Working a nanobody across the helix and strand of ribosomal protein S6

The chemical problem here is that one binder has to suit two quite different surfaces. The target, ribosomal protein S6 from an unclassified Cryptomonas, presents a helix that mixes acidic and greasy side chains, and beside it a strand with exposed backbone groups. All structures and outcomes below are model predictions, and experiments might find otherwise.

Target: MNVKNLSVVSYETVYLIKPDVSEEQLFKIIEHYQDMLMERGAKNIIVQNRGRRNLKYPIKKIKDSIYIQMNYDANGESVRLFEHSMKISEHVVRYLTVRCF

Starting nanobody: QVQLVESGGGLVQPGGSLRLSCAASGFTFKYIFFNWYRQVPGQGLEWVTSILSKGSATYADSVKGRFTVSRDNPKSTVSLQMNSLKPEDTGVYYCMATQFGVYSEYHWGQGTQVTVSS

Here is the predicted structure of the unmutated complex.
């Protein structure tokens, strides 16, 4: 297979947002992360709001969260920077990224 | 009831231009992300471009520099200007929207045919 004809590697990130955000705040958080990835060259970004779900184990007394899934094509450096941004965010409880190759 | 209707497709010679339009109704246009996808014969769907509510856009490498996506929030429309068309651009073009709130859903139009024939 000619790797040069493939644009980037596909990833899936699920991130959990505290449930006390408003609909407007949720939209701005999602748009911020989309814009961050786009600014770094990510392509084919698809975002799903998977809804509010109970956590199996509460984190800092948070019993449920809003699950957001993003699928995107990007390089590994962009993923690392995206994950760092989520790590330091006051709104994101947890995140997990997997490669979808 | 959310509806997306694409229009503007047609037959064009290589090097020509077309402008596709996607008319959206049944939801608040402000909080919607739009995408254009195309289905090339014999292949799956190919992502073409995305545009955020604030107007930022990205493009597939195959169309970058030739295609421009824009949105007109007062008219609830998204447009795709396609210049320097190639036979490889032939396909059915779909507008897809994601509306965010407590639950999100993907909404697809029925597609518009673009044929670039030498």
């Amino acid at each position: 297979m000619n790797v040069k004809n493939l644009s980037v590697v596909s990833y899936e990130t699920v991130y959990l947002i505290k449930p006390d955000v408003s609909e407007e705040q949720l939209f701005k958080i999602i748009e911020h992360y989309q814009d961050m990835l786009m600014e770094r060259g990510a392509k084919n970004i698809i975002v799903q709001n998977r809804g509010r779900r109970n956590l199996k184990y509460p984190i800092k007394k948070i019993k449920d969260s809003i699950y957001i899934q993003m699928n995107y094509d990007a390089n590994g450096e962009s993923v690392r920077l995206f994950e760092h941004s989520m790590k330091i965010s006051e709104h994101v409880v947890r995140y997990l990224t997997v490669r979808c190759f | 009831q959310v509806q997306l209707v694409e229009s503007g497709g047609g037959l064009v010679q290589p090097g020509g231009s077309l402008r596709l339009s996607c008319a959206a109704s049944g939801f608040t246009f402000k909080y919607i992300f739009f995408n254009w996808y195309r289905q090339v014969p014999g292949q799956g769907l190919e992502w073409v471009t995305s545009i955020l509510s604030k107007g930022s856009a990205t493009y597939a490498d195959s169309v970058k520099g030739r295609f421009t996506v824009s949105r007109d929030n007062p008219k609830s429309t998204v447009s795709l200007q396609m210049n320097s068309l190639k036979p490889e651009d032939t396909g059915v073009y779909y507008c897809m929207a994601t509306q965010f709130g407590v639950y999100s859903e993907y909404h697809w139009g029925q597609g518009t045919q673009v044929t670039v024939s030498s």

Numbering runs straight along each chain, with no antibody scheme. Initially, the binder's CDR1 and CDR2 lie mostly against the helix around target F27 to M38, CDR3 follows the strand from target I46 to N49, and the framework meets the loop at target K43 and N44. Every swap is in the binder, and each mutant is built on and compared with the reference, the best design up to that point.

The first mutant is S56K+Y106P. In CDR2, S56 only grazes target D35 and M38, while in CDR3, Y106 rests on target I46 and Q48 and hydrogen bonds to the V47 backbone. There is reason to expect much stronger binding from this pair, which becomes the reference. K56 forms salt bridges with target D35 and E39, while P106 retains only the Q48 contact. A positive charge beside those acids is the likeliest explanation, though neither swap is tested alone.

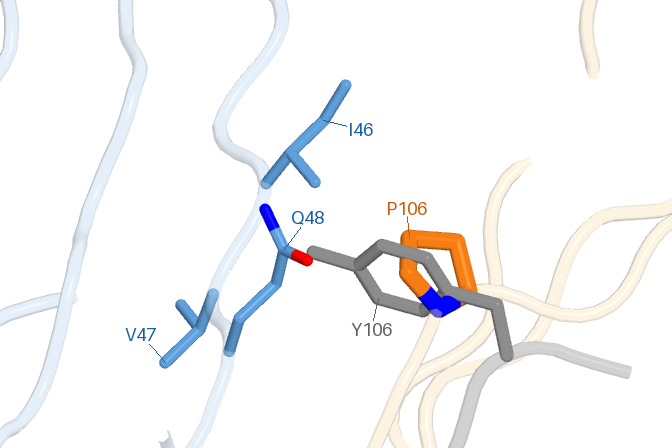
Y106P beside target I46, V47 and Q48, with the old side chain gray, the new one orange and target residues blue. Dashes in these pictures mark polar contacts in a single prediction; the text goes by what most predictions agree on, which may be fewer bonds.

G101S alters a CDR3 glycine that hardly reaches target E23, L26 and N49. In this variant the predicted hold on the target is essentially unchanged, so the reference stays. Serine settles against target E23, apparently too small an addition to matter.

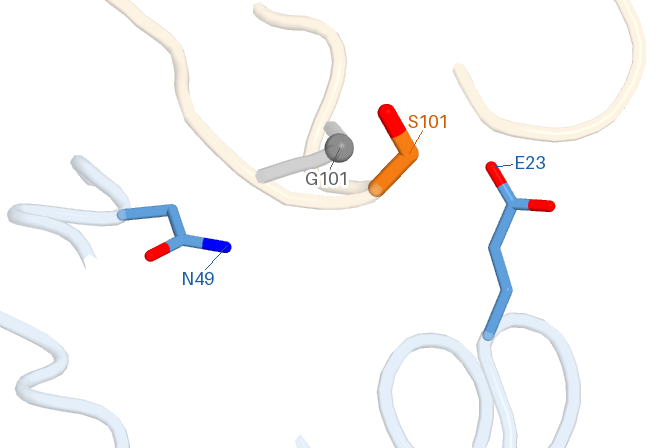
G101S with target E23 and N49.

In L52R+Y103I, the CDR2 leucine starts out against target E31, Q34, D35 and M38, and the CDR3 tyrosine packs and hydrogen bonds with target R50. Evaluated computationally, the pair hurts binding. R52 makes a salt bridge to target D35 but gives up leucine's broad packing, and I103 shifts to target G51. The extra charge pair may not repay those losses.

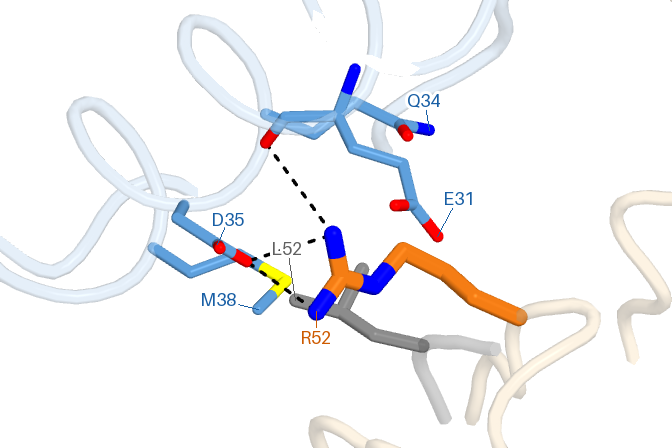
L52R with target E31, Q34, D35 and M38.

T98Y replaces a CDR3 threonine that just brushes target V47. This mutant is predicted to associate far less readily than the reference. The tyrosine lies on target I46 and V47, but binder M96 loses its contact with I46, and binder Y37 stops packing against target N44. I read that as a ring too bulky for the spot, displacing its neighbors.

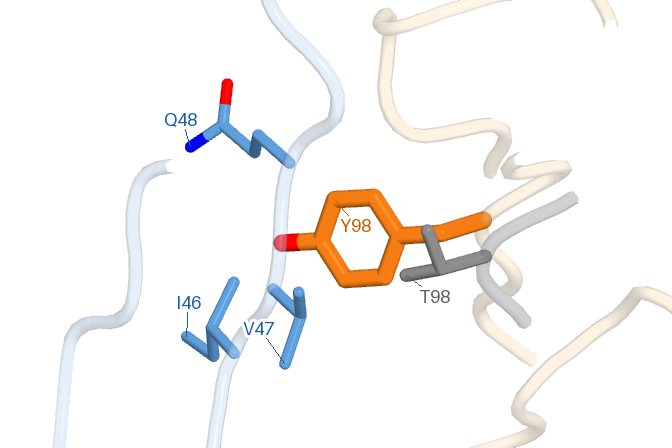
T98Y with target I46, V47 and Q48.

Next is N35Y+S53K. In CDR1, N35 sits at the fringe of target I45, while in CDR2, S53 touches target F27 and hydrogen bonds to E31. Checked in silico, this looks like a large downgrade. Y35 gains target I46 and the V47 backbone, but K53 finds no stable partner, and binder L52 loses target E31 and D35. Lysine may not fit where serine does, even near an acid, though the tyrosine could also be responsible.

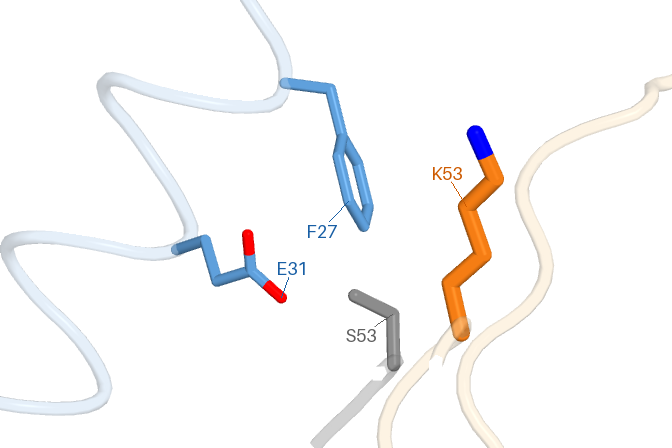
S53K with target F27 and E31.

F33M+Y59L+S104T changes all three loops. F33 leans on target Q34, Y59 scarcely meets target K43, and S104 hydrogen bonds with the backbone of target N49. Weaker binding is expected. M33 moves onto target F27, I30 and E31, L59 stays peripheral, and T104 loses the N49 bonds. Loosening CDR3 from the strand is one plausible cost.

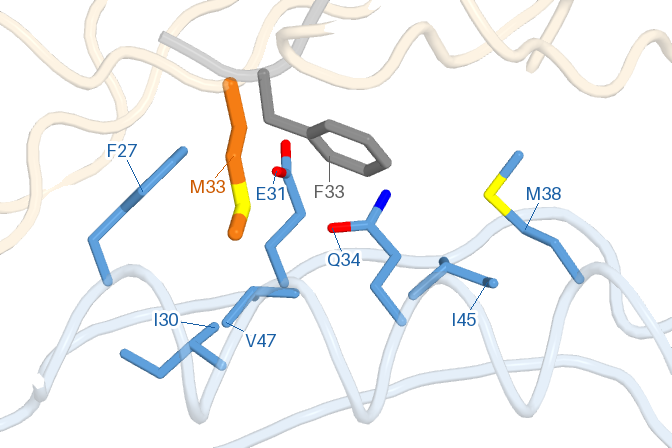
F33M with target F27, I30, E31, Q34, M38, I45 and V47.

Y31F+L52F+Y59W involves the CDR1 tyrosine on target F27, the leucine spanning the helix, and the tyrosine near target K43. The modelled hold on the target is weaker. F31 keeps F27 and W59 makes a backbone hydrogen bond to K43, but F52 touches only target Q34, and binder K56 loses its bridge to target E39. Being hydrophobic may not be enough at 52, since a flat ring covers less of this helix than leucine does.

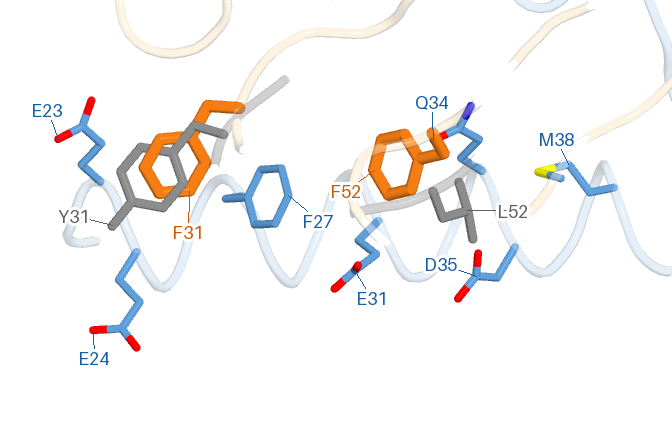
L52F and Y31F with target E23, E24, F27, E31, Q34, D35 and M38.

T58N changes a CDR2 threonine resting on target M38. In the calculations it helps binding, and it joins the reference. Asparagine keeps M38 and adds a hydrogen bond to the backbone of target A42. With only one swap involved, the gain belongs to this position, probably because the amide reaches a partner that threonine cannot.

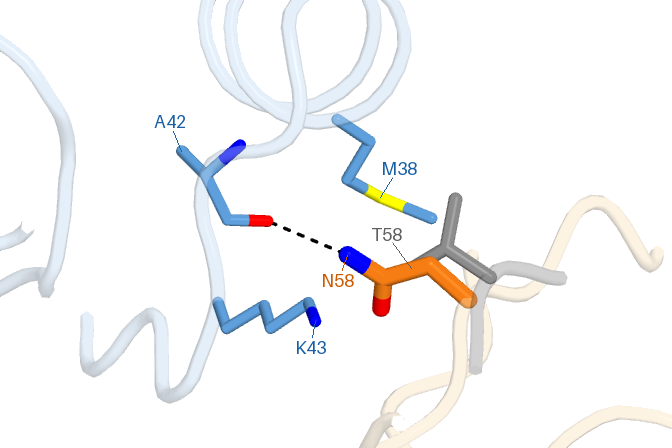
T58N with target M38, A42 and K43.

Y103R swaps the tyrosine lying against target R50. The mutant is predicted to associate about as readily as the reference, and is not kept. Arginine hydrogen bonds to the R50 backbone but also approaches target R53, so repulsion may cancel the benefit.

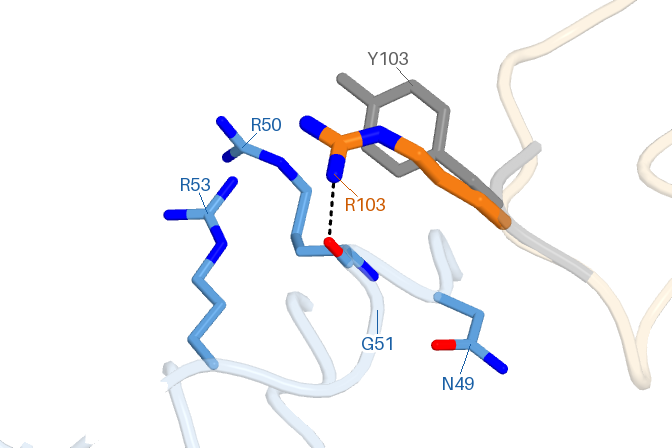
Y103R with target N49, R50, G51 and R53.

In Y31R+N35D+L52N, the outgoing tyrosine covers target E23 and F27, the asparagine is barely within reach of target I45, and the leucine spans the helix. Computationally, this looks like a major step down. R31 keeps only F27, and binder D35 remains marginal. N52 trades leucine's packing for a hydrogen bond to target D35, which binder K56 now lets go. Lost coverage of the helix is a likely contributor.

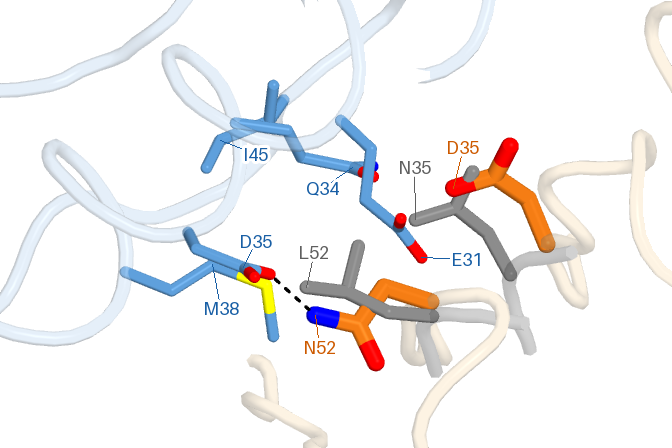
L52N and N35D with target E31, Q34, D35, M38 and I45.

N35T+L52N+N58E changes the same asparagine and leucine, along with the residue bonded to target A42. There is reason to expect far weaker binding. T35 adds little, N52 contacts target D35 and M38, and E58 loses the A42 bond. Binder F33 also slips off target F27 and I30. Glutamate cannot donate a hydrogen bond as asparagine does, and its charge may sit poorly near an acidic helix, but the three effects cannot be separated.

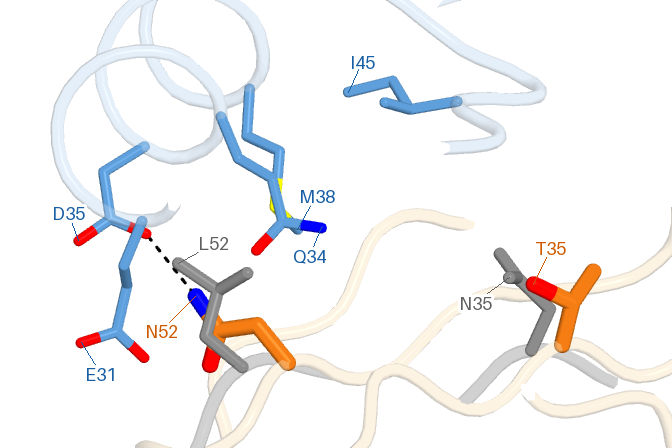
L52N and N35T with target E31, Q34, D35, M38 and I45.

S50P+S104K replaces a CDR2 serine that skims target I45 and the CDR3 serine bonded to target N49. This variant's predicted grip is much weaker. P50 touches target M38, while K104 loses N49. Binder N58 also loses the A42 bond, and the salt bridge between binder D61 and target K43 disappears. Such scattered losses suggest a shifted binder, perhaps because proline distorts the base of CDR2.

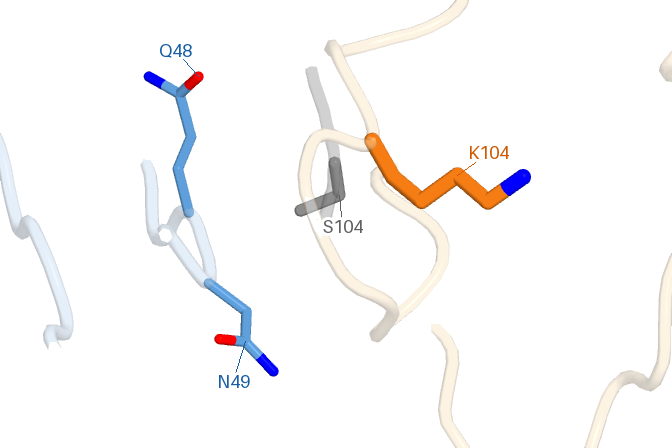
S104K with target Q48 and N49.

I32V+S104N pairs that same CDR3 position with a CDR1 isoleucine barely meeting target F27. By the computed comparison it neither helps nor hurts, so the reference stands. V32 stays marginal, while N104 packs against target Q48 and N49 and still hydrogen bonds to the N49 backbone. Threonine and lysine both lose that link, which suggests it matters more than serine itself.

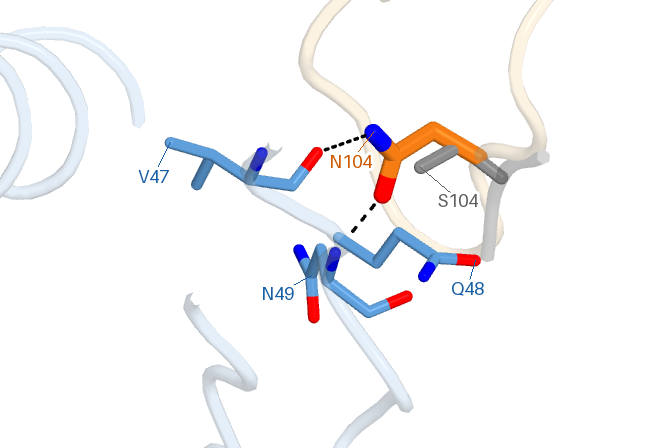
S104N with target V47, Q48 and N49.

K54R changes a CDR2 lysine that now only grazes target E31. The mutant should, by prediction, associate about as readily as the reference, and is left behind. Arginine forms a salt bridge with target D35, but the contacts do not explain why this brings no gain.

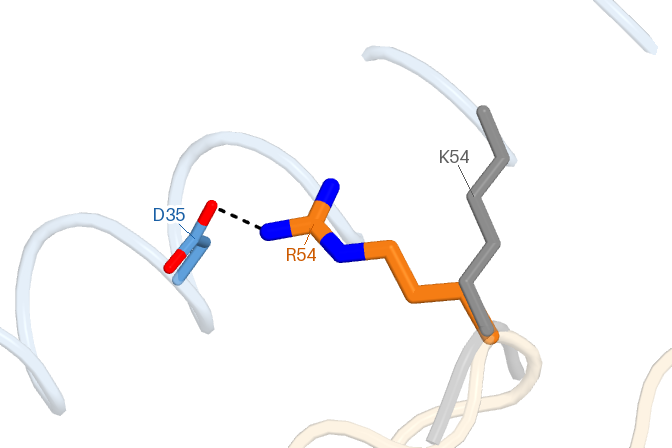
K54R with target D35.

Then comes F33N+A57T+G101V. In the current reference F33 contacts target F27, I30, Q34 and V47, A57 hardly touches target M38, and G101 hovers near target E23 and N49. In silico this looks like an upgrade, and it becomes the reference. N33 hydrogen bonds to target Q34, as binder S53 now does too, and T57 stays peripheral. V101 packs on target E23 and F27, and its backbone bonds to N49. Valine may supply nonpolar bulk that serine lacks, but the credit has to remain shared.

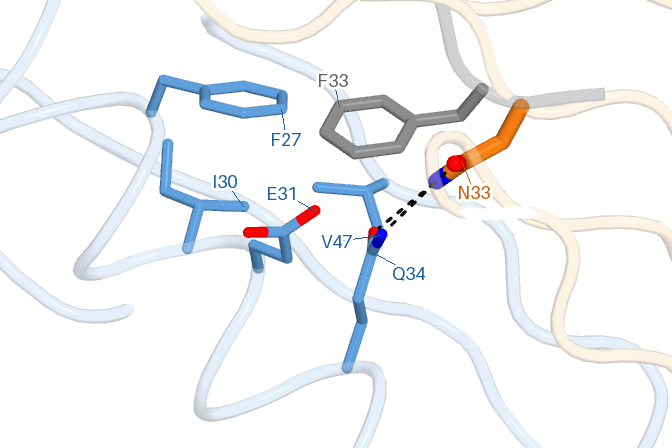
F33N with target F27, I30, E31, Q34 and V47.

Y31L+K56V replaces the tyrosine on target E23 and F27 and the lysine that lies along target D35, M38 and E39, bridging to E39. The expectation is weaker binding. L31 retains only F27 and V56 only M38, while binder V101 loses target E23 and its N49 bond. Removing the salt bridge probably contributes, though the smaller residue at 31 may too.

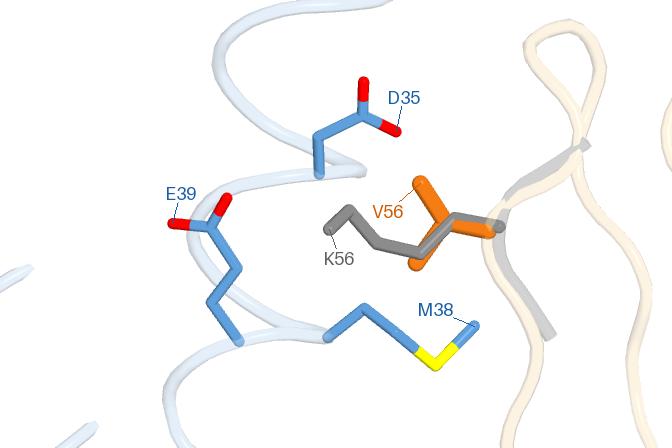
K56V with target D35, M38 and E39.

The best design overall is therefore F33N+S56K+A57T+T58N+G101V+Y106P, with a confidently modelled interface and much stronger predicted binding than the start.

Final nanobody: QVQLVESGGGLVQPGGSLRLSCAASGFTFKYINFNWYRQVPGQGLEWVTSILSKGKTNYADSVKGRFTVSRDNPKSTVSLQMNSLKPEDTGVYYCMATQFVVYSEPHWGQGTQVTVSS

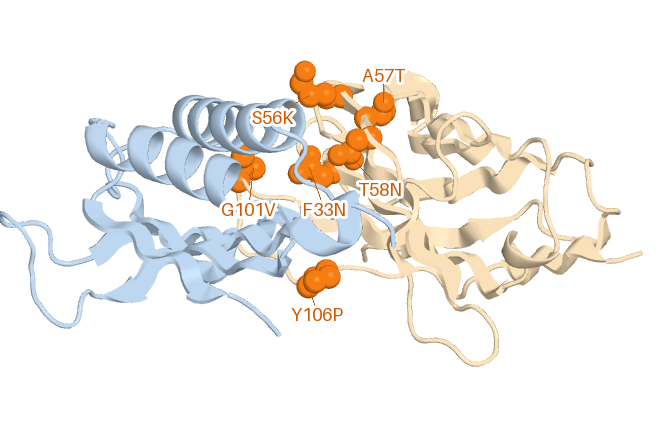
The final complex, with the target pale blue, the binder pale orange and side chains that differ from the start as orange spheres.

So what does this target want? On the helix, the predictions favor nonpolar cover for target F27 from binder Y31, F100 and V101, leucine at 52 against target Q34 and M38, and lysine at 56 facing target D35 and E39. Small polar residues at 33 and 53 can pair with target Q34. Every mutant that replaces Y31 or L52 fares worse, though always alongside other swaps.

Along the loop and strand, they favor hydrogen bonds to the target's backbone: asparagine at 58 for target A42, which is the one gain isolated by a single swap, plus asparagine at 35 for target I45, threonine at 98 for target V47, and serine or asparagine at 104 for target N49. Binder Y37, W47 and D61 hold target K43 and N44 throughout the final model.

The predictions argue against a bulky ring at 98 and, less directly, against proline at 50, lysine at 53 and an acid at 58. They also give no reason to add positive charge indiscriminately, since a new salt bridge or contact is worth little if it displaces a good existing fit.